# Nanobody changes against a phage tail terminator protein

The target was a phage tail terminator family protein from the Bacillus cereus group.

Target sequence: MNTNYETENVMQTYEDALVAKLLEIFPTYDIFTAVSGQQLTDNCLVVDIRLSNLQRESESVQRRTIMTDIGVMSTEGEYAVENKLMSITHLSFGNITKVIKSARFNKVDGLYHLTFSIYLTEIL

Starting nanobody, numbered sequentially: QVQLVESGGGLVQAGGSLRLSCAASGFTFSVWRMEWYRQAPGKEREGVAYISQPGHGTRYADSVKGRFTISRDNAKNTVYLQMNSLKPEDTAVYYCNVNRSRYLGRGRNYWGQGTQVTVSA

Predicted starting complex, target first:
Amino acid sequence: MNTNYETENVMQTYEDALVAKLLEIFPTYDIFTAVSGQQLTDNCLVVDIRLSNLQRESESVQRRTIMTDIGVMSTEGEYAVENKLMSITHLSFGNITKVIKSARFNKVDGLYHLTFSIYLTEIL
Amino acid sequence: QVQLVESGGGLVQAGGSLRLSCAASGFTFSVWRMEWYRQAPGKEREGVAYISQPGHGTRYADSVKGRFTISRDNAKNTVYLQMNSLKPEDTAVYYCNVNRSRYLGRGRNYWGQGTQVTVSA
């Protein structure tokens, strides 16, 4: 689904802010935000960001959901990675600040993952 | 608006050195990986060097390993390519690149105008 320029700008601002936060937490890690021909490193993050379709909540309110999955390949132990990832309690991007309430930490196939959703609400 | 402006190209004898610079603006430079590419006449554009966001993860095309060094200065929003032991085969237009990631199935590559490097025998 194509996005208009305003949604595209918000998503780019979100991605920039998320990557900046991750570099604060993992200052020596490479961060990949798309699958490419590049080989992943021993200490890296793979970030997947998706934007939901527009959902009407009422006659005057609509919403999109930003779904975020942060994959971590790390030589550090599971608890150290978990503590670092769970330190992400909020994100500020543009004029928007969101609290991250329902983050989930999982280990899948040797990779650690943090997943969460952020809601963008628009009043019509 | 994302802008990338390369400079430092020129004519140099084989065995010589050049240092290319790429000044970046319009995005948060420090959070993105940066790359150098080159395009020789009649050939496709090819990757030359890559540098990670913090600046210590680097990779090079096999043809330039040991001769070229990529670096960045996040305070100046600038990425550099030090080119030593230049060969006529290095003759090309050199481009700075940032690929700001894809979402909803679209990717954005941003390119500078390029700077010509010519290495004479």
């Amino acid at each position: 689904m194509n996005t208009n320029y305003e949604t595209e700008n918000v998503m780019q601002t979100y991605e920039d802010a998320l990557v900046a936060k991750l570099l604060e937490i993992f200052p020596t890690y490479d961060i990949f935000t798309a699958v490419s021909g590049q080989q992943l490193t021993d200490n890296c993050l793979v970030v997947d960001i998706r934007l939901s379709n527009l959902q009407r909540e009422s006659e005057s309110v609509q919403r999109r959901t930003i779904m975020t999955d942060i994959g971590v390949m790390s030589t550090e132990g599971e608890y150290a990675v978990e503590n670092k990832l769970m330190s992400i309690t909020h994100l500020s991007f543009g004029n928007i600040t969101k609290v991250i309430k329902s983050a989930r930490f999982n280990k899948v196939d040797g990779l650690y993952h943090l997943t969460f959703s952020i809601y963008l609400t628009e009043i019509l | 608006q994302v802008q990338l402006v390369e400079s430092g190209g020129g004519l140099v004898q084989a065995g010589g050195s050049l240092r290319l610079s790429c000044a970046a603006s319009g995005f948060t430079f420090s959070v993105w990986r940066m790359e150098w590419y080159r395009q020789a006449p009649g050939k496709e554009r090819e990757g030359v060097a890559y540098i990670s966001q913090p600046g210590h993860g680097t990779r090079y095309a096999d043809s330039v390993k040991g001769r070229f060094t990529i670096s960045r200065d996040n305070a100046k929003n600038t990425v550099y390519l030090q080119m030593n032991s230049l060969k006529p085969e290095d003759t090309a237009v050199y481009y700075c690149n940032v690929n700001r990631s894809r979402y909803l199935g679209r990717g954005r590559n941003y390119w500078g105008q390029g700077t010509q490097v010519t290495v004479s025998a």

All structures, and all verdicts on whether a change strengthened, weakened or maintained binding, were computed rather than measured.

## CDR2 and CDR3

The first mutant combined p.Ser52Phe in CDR2 with p.Ser101Arg in CDR3. Ser52 had hydrogen-bonded to the target's Asp30, and Ser101 to its Glu15 and Thr33. The mutant ranked worse than its parent, the starting nanobody, and could not be placed reliably. Either bulky replacement may have crowded a site that suited a small residue.

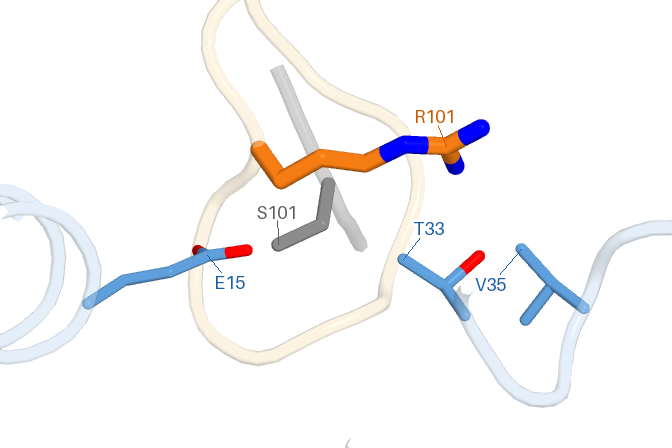
The p.Ser101Arg change near target Glu15, Thr33 and Val35, with the old side chain gray, the new one orange and target residues blue. Here and below, any dashes link polar atoms that lie close in one sampled model; the text follows the consensus of the predictions, so the two can differ.

Next, p.Tyr103Leu replaced a CDR3 tyrosine that lay against the target's Glu8 and Met11 and hydrogen-bonded to the Glu8 backbone. The ranking hardly moved, so the parent stayed. Leucine contacted target Met11 and Ile49, while binder Arg59 lost its hydrogen bond to the target's Gln39 backbone. Nonpolar packing apparently made up for the missing bonds.

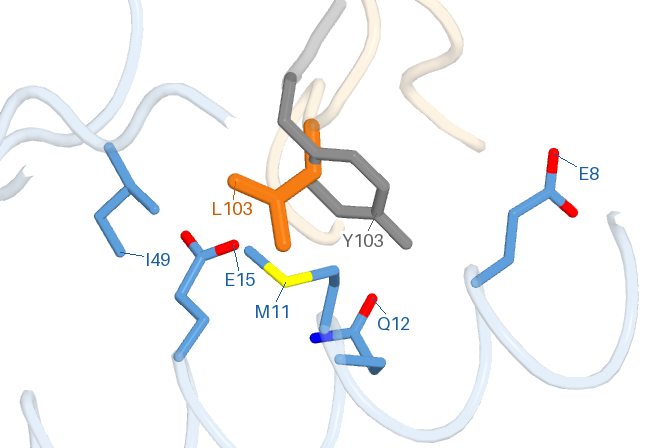
The p.Tyr103Leu change with target Glu8, Met11, Gln12, Glu15 and Ile49.

In CDR2, p.Tyr50Ile removed a ring that only grazed the target's Asp30, Phe32 and Gln38. This mutant ranked level with the parent and was set aside. Isoleucine just reached target Gln38, and binder Arg59 again lost its backbone bond. The tyrosine probably contributed little in this parent.

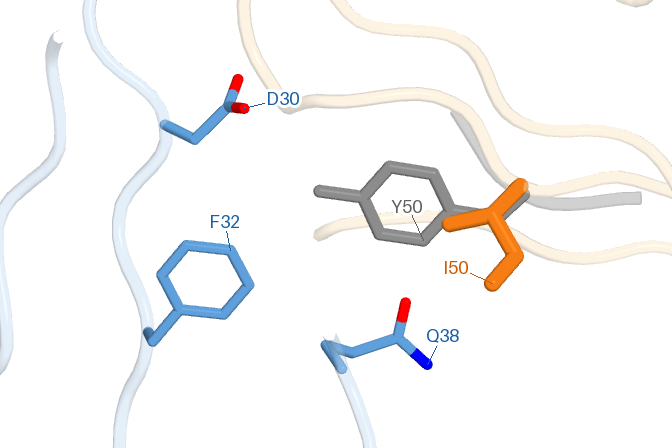
The p.Tyr50Ile change with target Asp30, Phe32 and Gln38.

Another mutant paired p.Gln53Val with p.Tyr103Leu. Gln53, in CDR2, had rested on the target's Leu23 and hydrogen-bonded to its Ile31 backbone, while Tyr103 had met its Glu8 and Met11. The pair was expected to give a weaker binder, and no dependable pose emerged. Since Leu103 alone had been neutral, the likelier cause was valine, whose short, nonpolar side chain cannot replace glutamine's hydrogen bond.

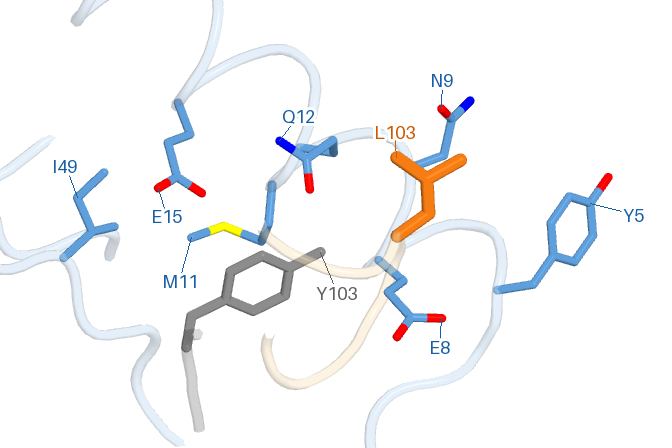
The p.Tyr103Leu change, laid onto the parent's pose, near target Glu8, Met11 and Ile49.

The change p.Tyr103Phe removed only the hydroxyl from the ring beside the target's Glu8 and Met11. Predicted binding was essentially unchanged, and the parent was retained. Phenylalanine settled against target Met11, Ile49 and Leu51, again suggesting that hydrophobic contact could stand in for the hydrogen bond.

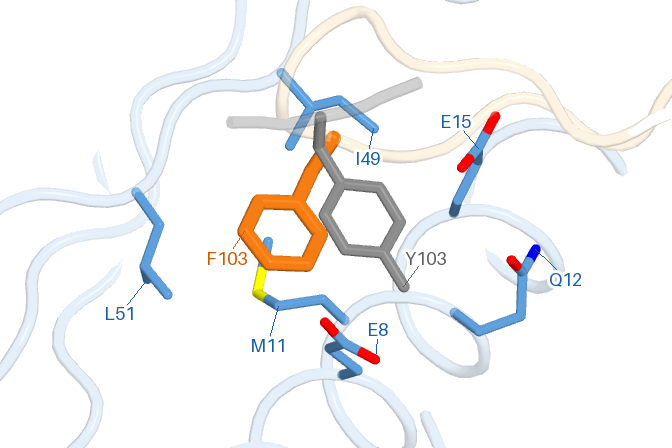
The p.Tyr103Phe change near target Glu8, Met11, Ile49 and Leu51.

With p.Gln53Trp, a large ring replaced the glutamine that touched the target's Leu23 and bonded to its Ile31 backbone. The mutant ranked worse, and its placement was uncertain. Together with the valine result, this suggested that the site needed a slim side chain with a polar tip able to reach the strand's backbone.

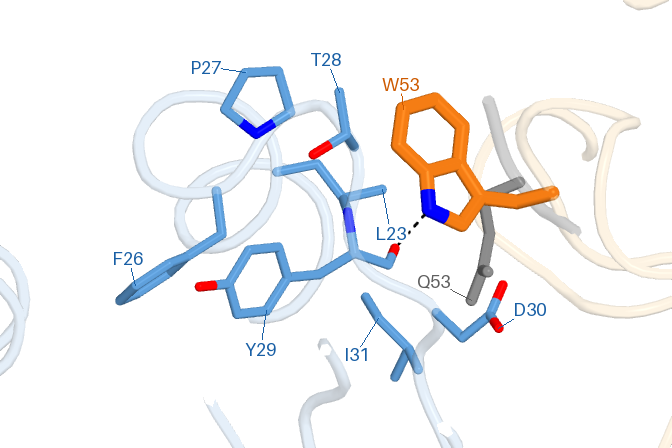
The p.Gln53Trp change near target Leu23, Asp30 and Ile31.

## The CDR2 tip and the middle of CDR3

One mutant brought together p.Pro54Leu in CDR2 and p.Arg102Pro, p.Arg106Ile and p.Gly107Asp in CDR3. Pro54 had leaned on the target's Thr28, Arg102 had skimmed its Thr33, and Arg106 had formed a salt bridge with its Glu8. Gly107 had no lasting contact. The mutant ranked far better and became the parent.

Leu54 now covered target Leu23 and Pro27, and Ile106 lay against target Glu8, while Pro102 and Asp107 made no persistent contact. Binder Thr28 gained a hydrogen bond to target Asp16, and binder His56 one to the target's Pro27 backbone. Binder Trp32 reached target Thr33, though Tyr103 stopped packing on target Glu8. Better hydrophobic coverage or a stiffer CDR3 may have helped, but no single change could be credited.

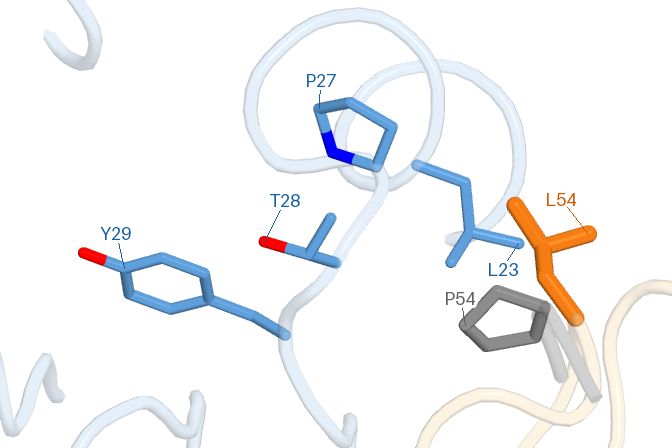
The p.Pro54Leu change with target Leu23, Pro27, Thr28 and Tyr29.

In this parent, Ser101 pressed against the target's Thr33 and hydrogen-bonded to both its side chain and backbone. The change p.Ser101Gly removed the serine side chain. The result was expected to be a stronger binder and was carried forward.

Glycine itself only brushed target Ala34, but the backbone of binder Arg100 now bonded to target Thr33. Binder Tyr103 also gained contact with target Ile49, and Leu104 with target Met11. Removing a side chain probably let the loop settle closer, benefiting its neighbours.

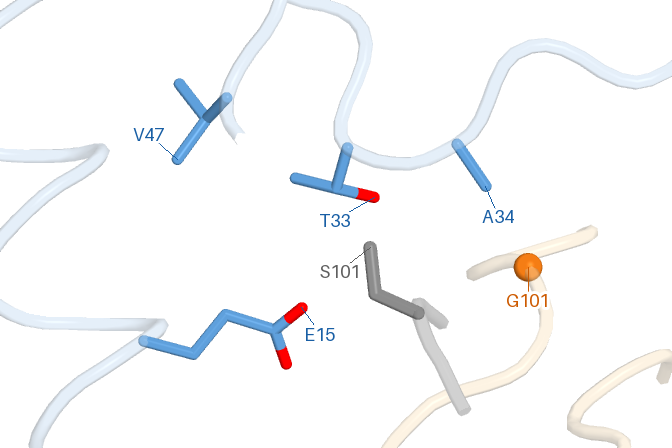
The p.Ser101Gly change with target Glu15, Thr33, Ala34 and Val47.

## Around binder positions 50 and 101

The next mutant carried p.Tyr50Gly, p.Arg100Lys, p.Gly101Ile and p.Tyr103Ser. By now Tyr50 hydrogen-bonded to the target's Asp30, and Arg100 formed salt bridges with its Glu15 and Asp16 and hydrogen bonds with its Gln12 and Thr33. Gly101 grazed target Ala34, while Tyr103 packed against target Met11, Glu15 and Ile49 and bonded to the Met11 backbone. This combination ranked worse.

Gly50 lost contact, Lys100 and Ser103 scarcely reached the target, and Ile101 pressed on target Glu15, Thr33 and Ile49. New contacts from binder Arg33 and Arg59 evidently did not compensate. Lysine kept the charge but lacked arginine's broad hydrogen-bonding group, one of several possible causes.

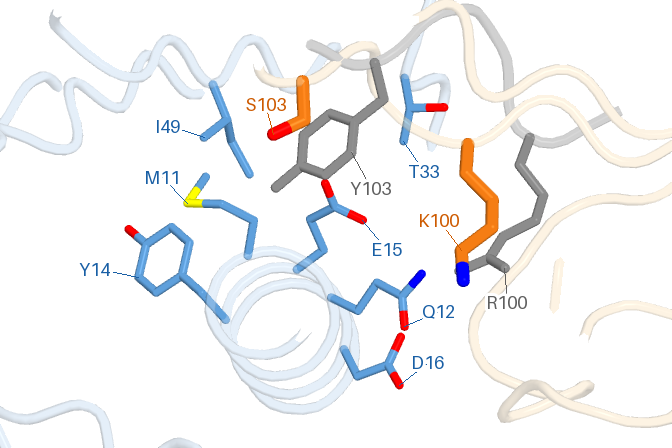
The p.Tyr103Ser and p.Arg100Lys changes near target Met11, Gln12, Glu15, Asp16 and Thr33.

On its own, p.Gly101Phe put a ring where glycine had only skimmed the target's Ala34. A much weaker binder was expected. Phenylalanine contacted target Glu15, Thr33, Val47 and Ile49, but the nanobody shifted. Although binder Arg108 gained a salt bridge to target Glu8, the Arg100 backbone lost target Thr33, Tyr50 lost its bond to target Asp30, and Leu54 left target Pro27. The ring seemed to act as a wedge, gaining local contact at the expense of the wider interface.

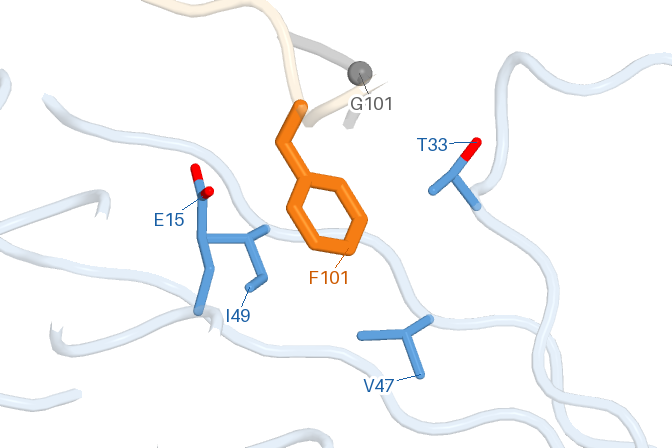
The p.Gly101Phe change, with the parent laid onto the new pose, beside target Glu15, Thr33, Val47 and Ile49.

Then p.Gly101Phe was combined with p.Tyr103Phe, replacing the glycine near the target's Ala34 and the tyrosine against its Met11, Glu15 and Ile49. This mutant also ranked far worse. Phe101 made similar contacts and reached target Val19, while Phe103 met target Glu8, Met11 and Leu51. The Arg100 backbone bond was again missing, and Phe101 alone could plausibly account for the decline.

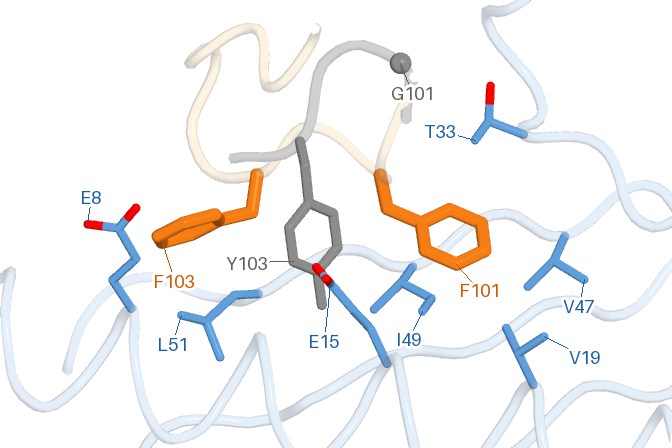
The p.Tyr103Phe and p.Gly101Phe changes near target Glu8, Glu15, Thr33, Ile49 and Leu51.

The changes p.Tyr50Leu and p.Leu104Asp replaced the tyrosine bonded to the target's Asp30 and a CDR3 leucine resting on its Met11 and Leu51. The mutant ranked below the parent. Neither new residue held a contact, and binder Tyr103 lost several interactions. Aspartate probably suited the hydrophobic patch poorly, although the lost Tyr50 bond may also have mattered.

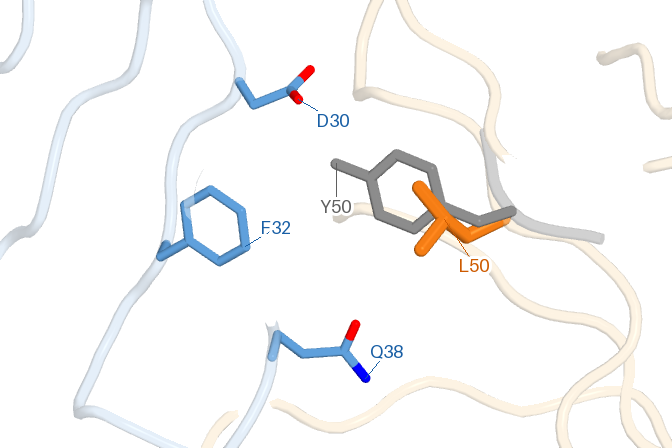
The p.Tyr50Leu change with target Asp30, Phe32 and Gln38.

Another pairing joined p.Leu54Phe with p.Gly101Asp. Leu54 had covered the target's Leu23 and Pro27, and Gly101 had sat near its Ala34. This mutant was expected to be a far weaker binder and had no reliable pose. Aspartate may have added both unwanted bulk and repulsion from target Glu15, but Phe54 could have shared the blame.

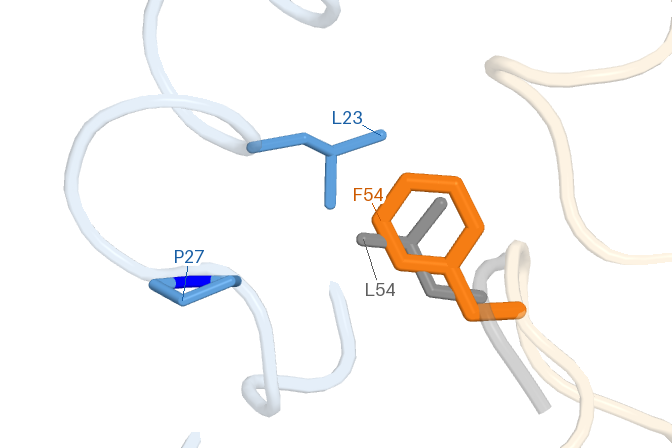
The p.Leu54Phe change with target Leu23 and Pro27.

## CDR1 and binder position 103

In CDR1, p.Ser30Phe replaced a serine that scarcely reached the target's Leu23. It came with p.Tyr103Leu, which removed the tyrosine contacting target Met11, Glu15 and Ile49. The mutant ranked better and took over as parent.

Phe30 lay across target Ala20 and Leu23, and Leu103 against target Met11 and Gln12. Binder Leu104 gained target Thr7, while Arg108 lost a hydrogen bond to target Gln12. Covering the nonpolar helix surface with Phe30 was a plausible explanation, but Leu103 had been neutral only in an earlier parent, so their contributions remained unresolved.

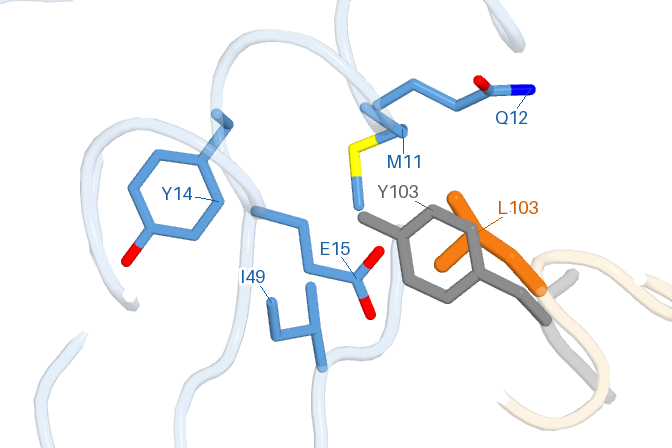
The p.Tyr103Leu change near target Met11, Gln12, Glu15 and Ile49.

The change p.Leu103Ile moved the branch point of the side chain touching the target's Met11 and Gln12. The mutant ranked about the same, and leucine was kept. Isoleucine met the same residues, suggesting that exact shape mattered little here.

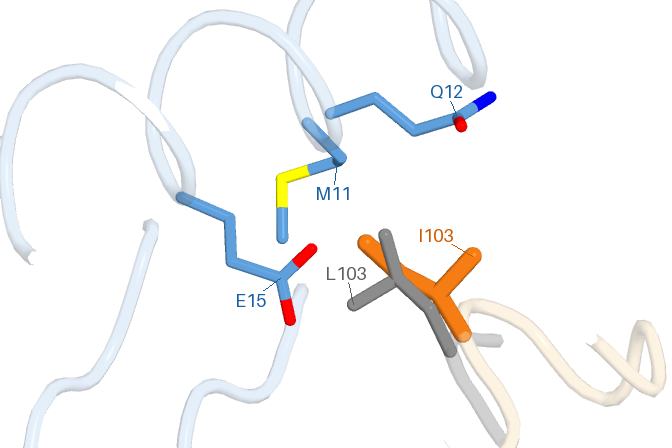
The p.Leu103Ile change with target Met11, Gln12 and Glu15.

## What the target wants from a binder

The best design carried p.Ser30Phe, p.Pro54Leu, p.Ser101Gly, p.Arg102Pro, p.Tyr103Leu, p.Arg106Ile and p.Gly107Asp. It ranked far better than the starting nanobody, with a confidently predicted interface.

Final sequence: QVQLVESGGGLVQAGGSLRLSCAASGFTFFVWRMEWYRQAPGKEREGVAYISQLGHGTRYADSVKGRFTISRDNAKNTVYLQMNSLKPEDTAVYYCNVNRGPLLGIDRNYWGQGTQVTVSA

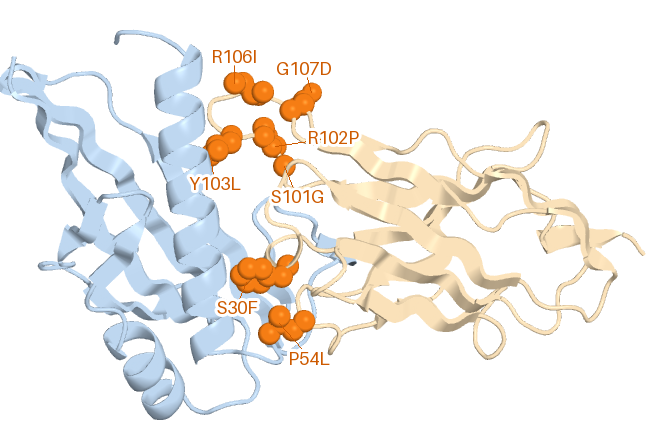
The whole final complex, with the target pale blue, the binder pale orange and side chains that differ from the start as orange spheres.

The predictions favored hydrophobic cover on two patches. Binder Phe30, Val31 and Leu54 covered the target's Val19, Ala20, Leu23 and Pro27, while Leu103, Leu104 and Ile106 covered the area around its Glu8, Met11 and Leu51. Position 103 accepted aromatic or aliphatic side chains.

Between these patches, the favored design set binder Arg100 against the target's acidic Glu15 and Asp16, with Arg108 also pairing with Glu15. Binder Gln53 bonded to the target's Ile31 backbone, and Tyr50 to its Asp30. Glycine was preferred at binder position 101, apparently letting the Arg100 backbone reach target Thr33.

The predictions argued most clearly against bulk at binder position 101 and against replacing Gln53. More tentatively, because these changes came with others, they disfavored phenylalanine at 52 or 54, lysine at 100, serine at 103 and aspartate at 101 or 104.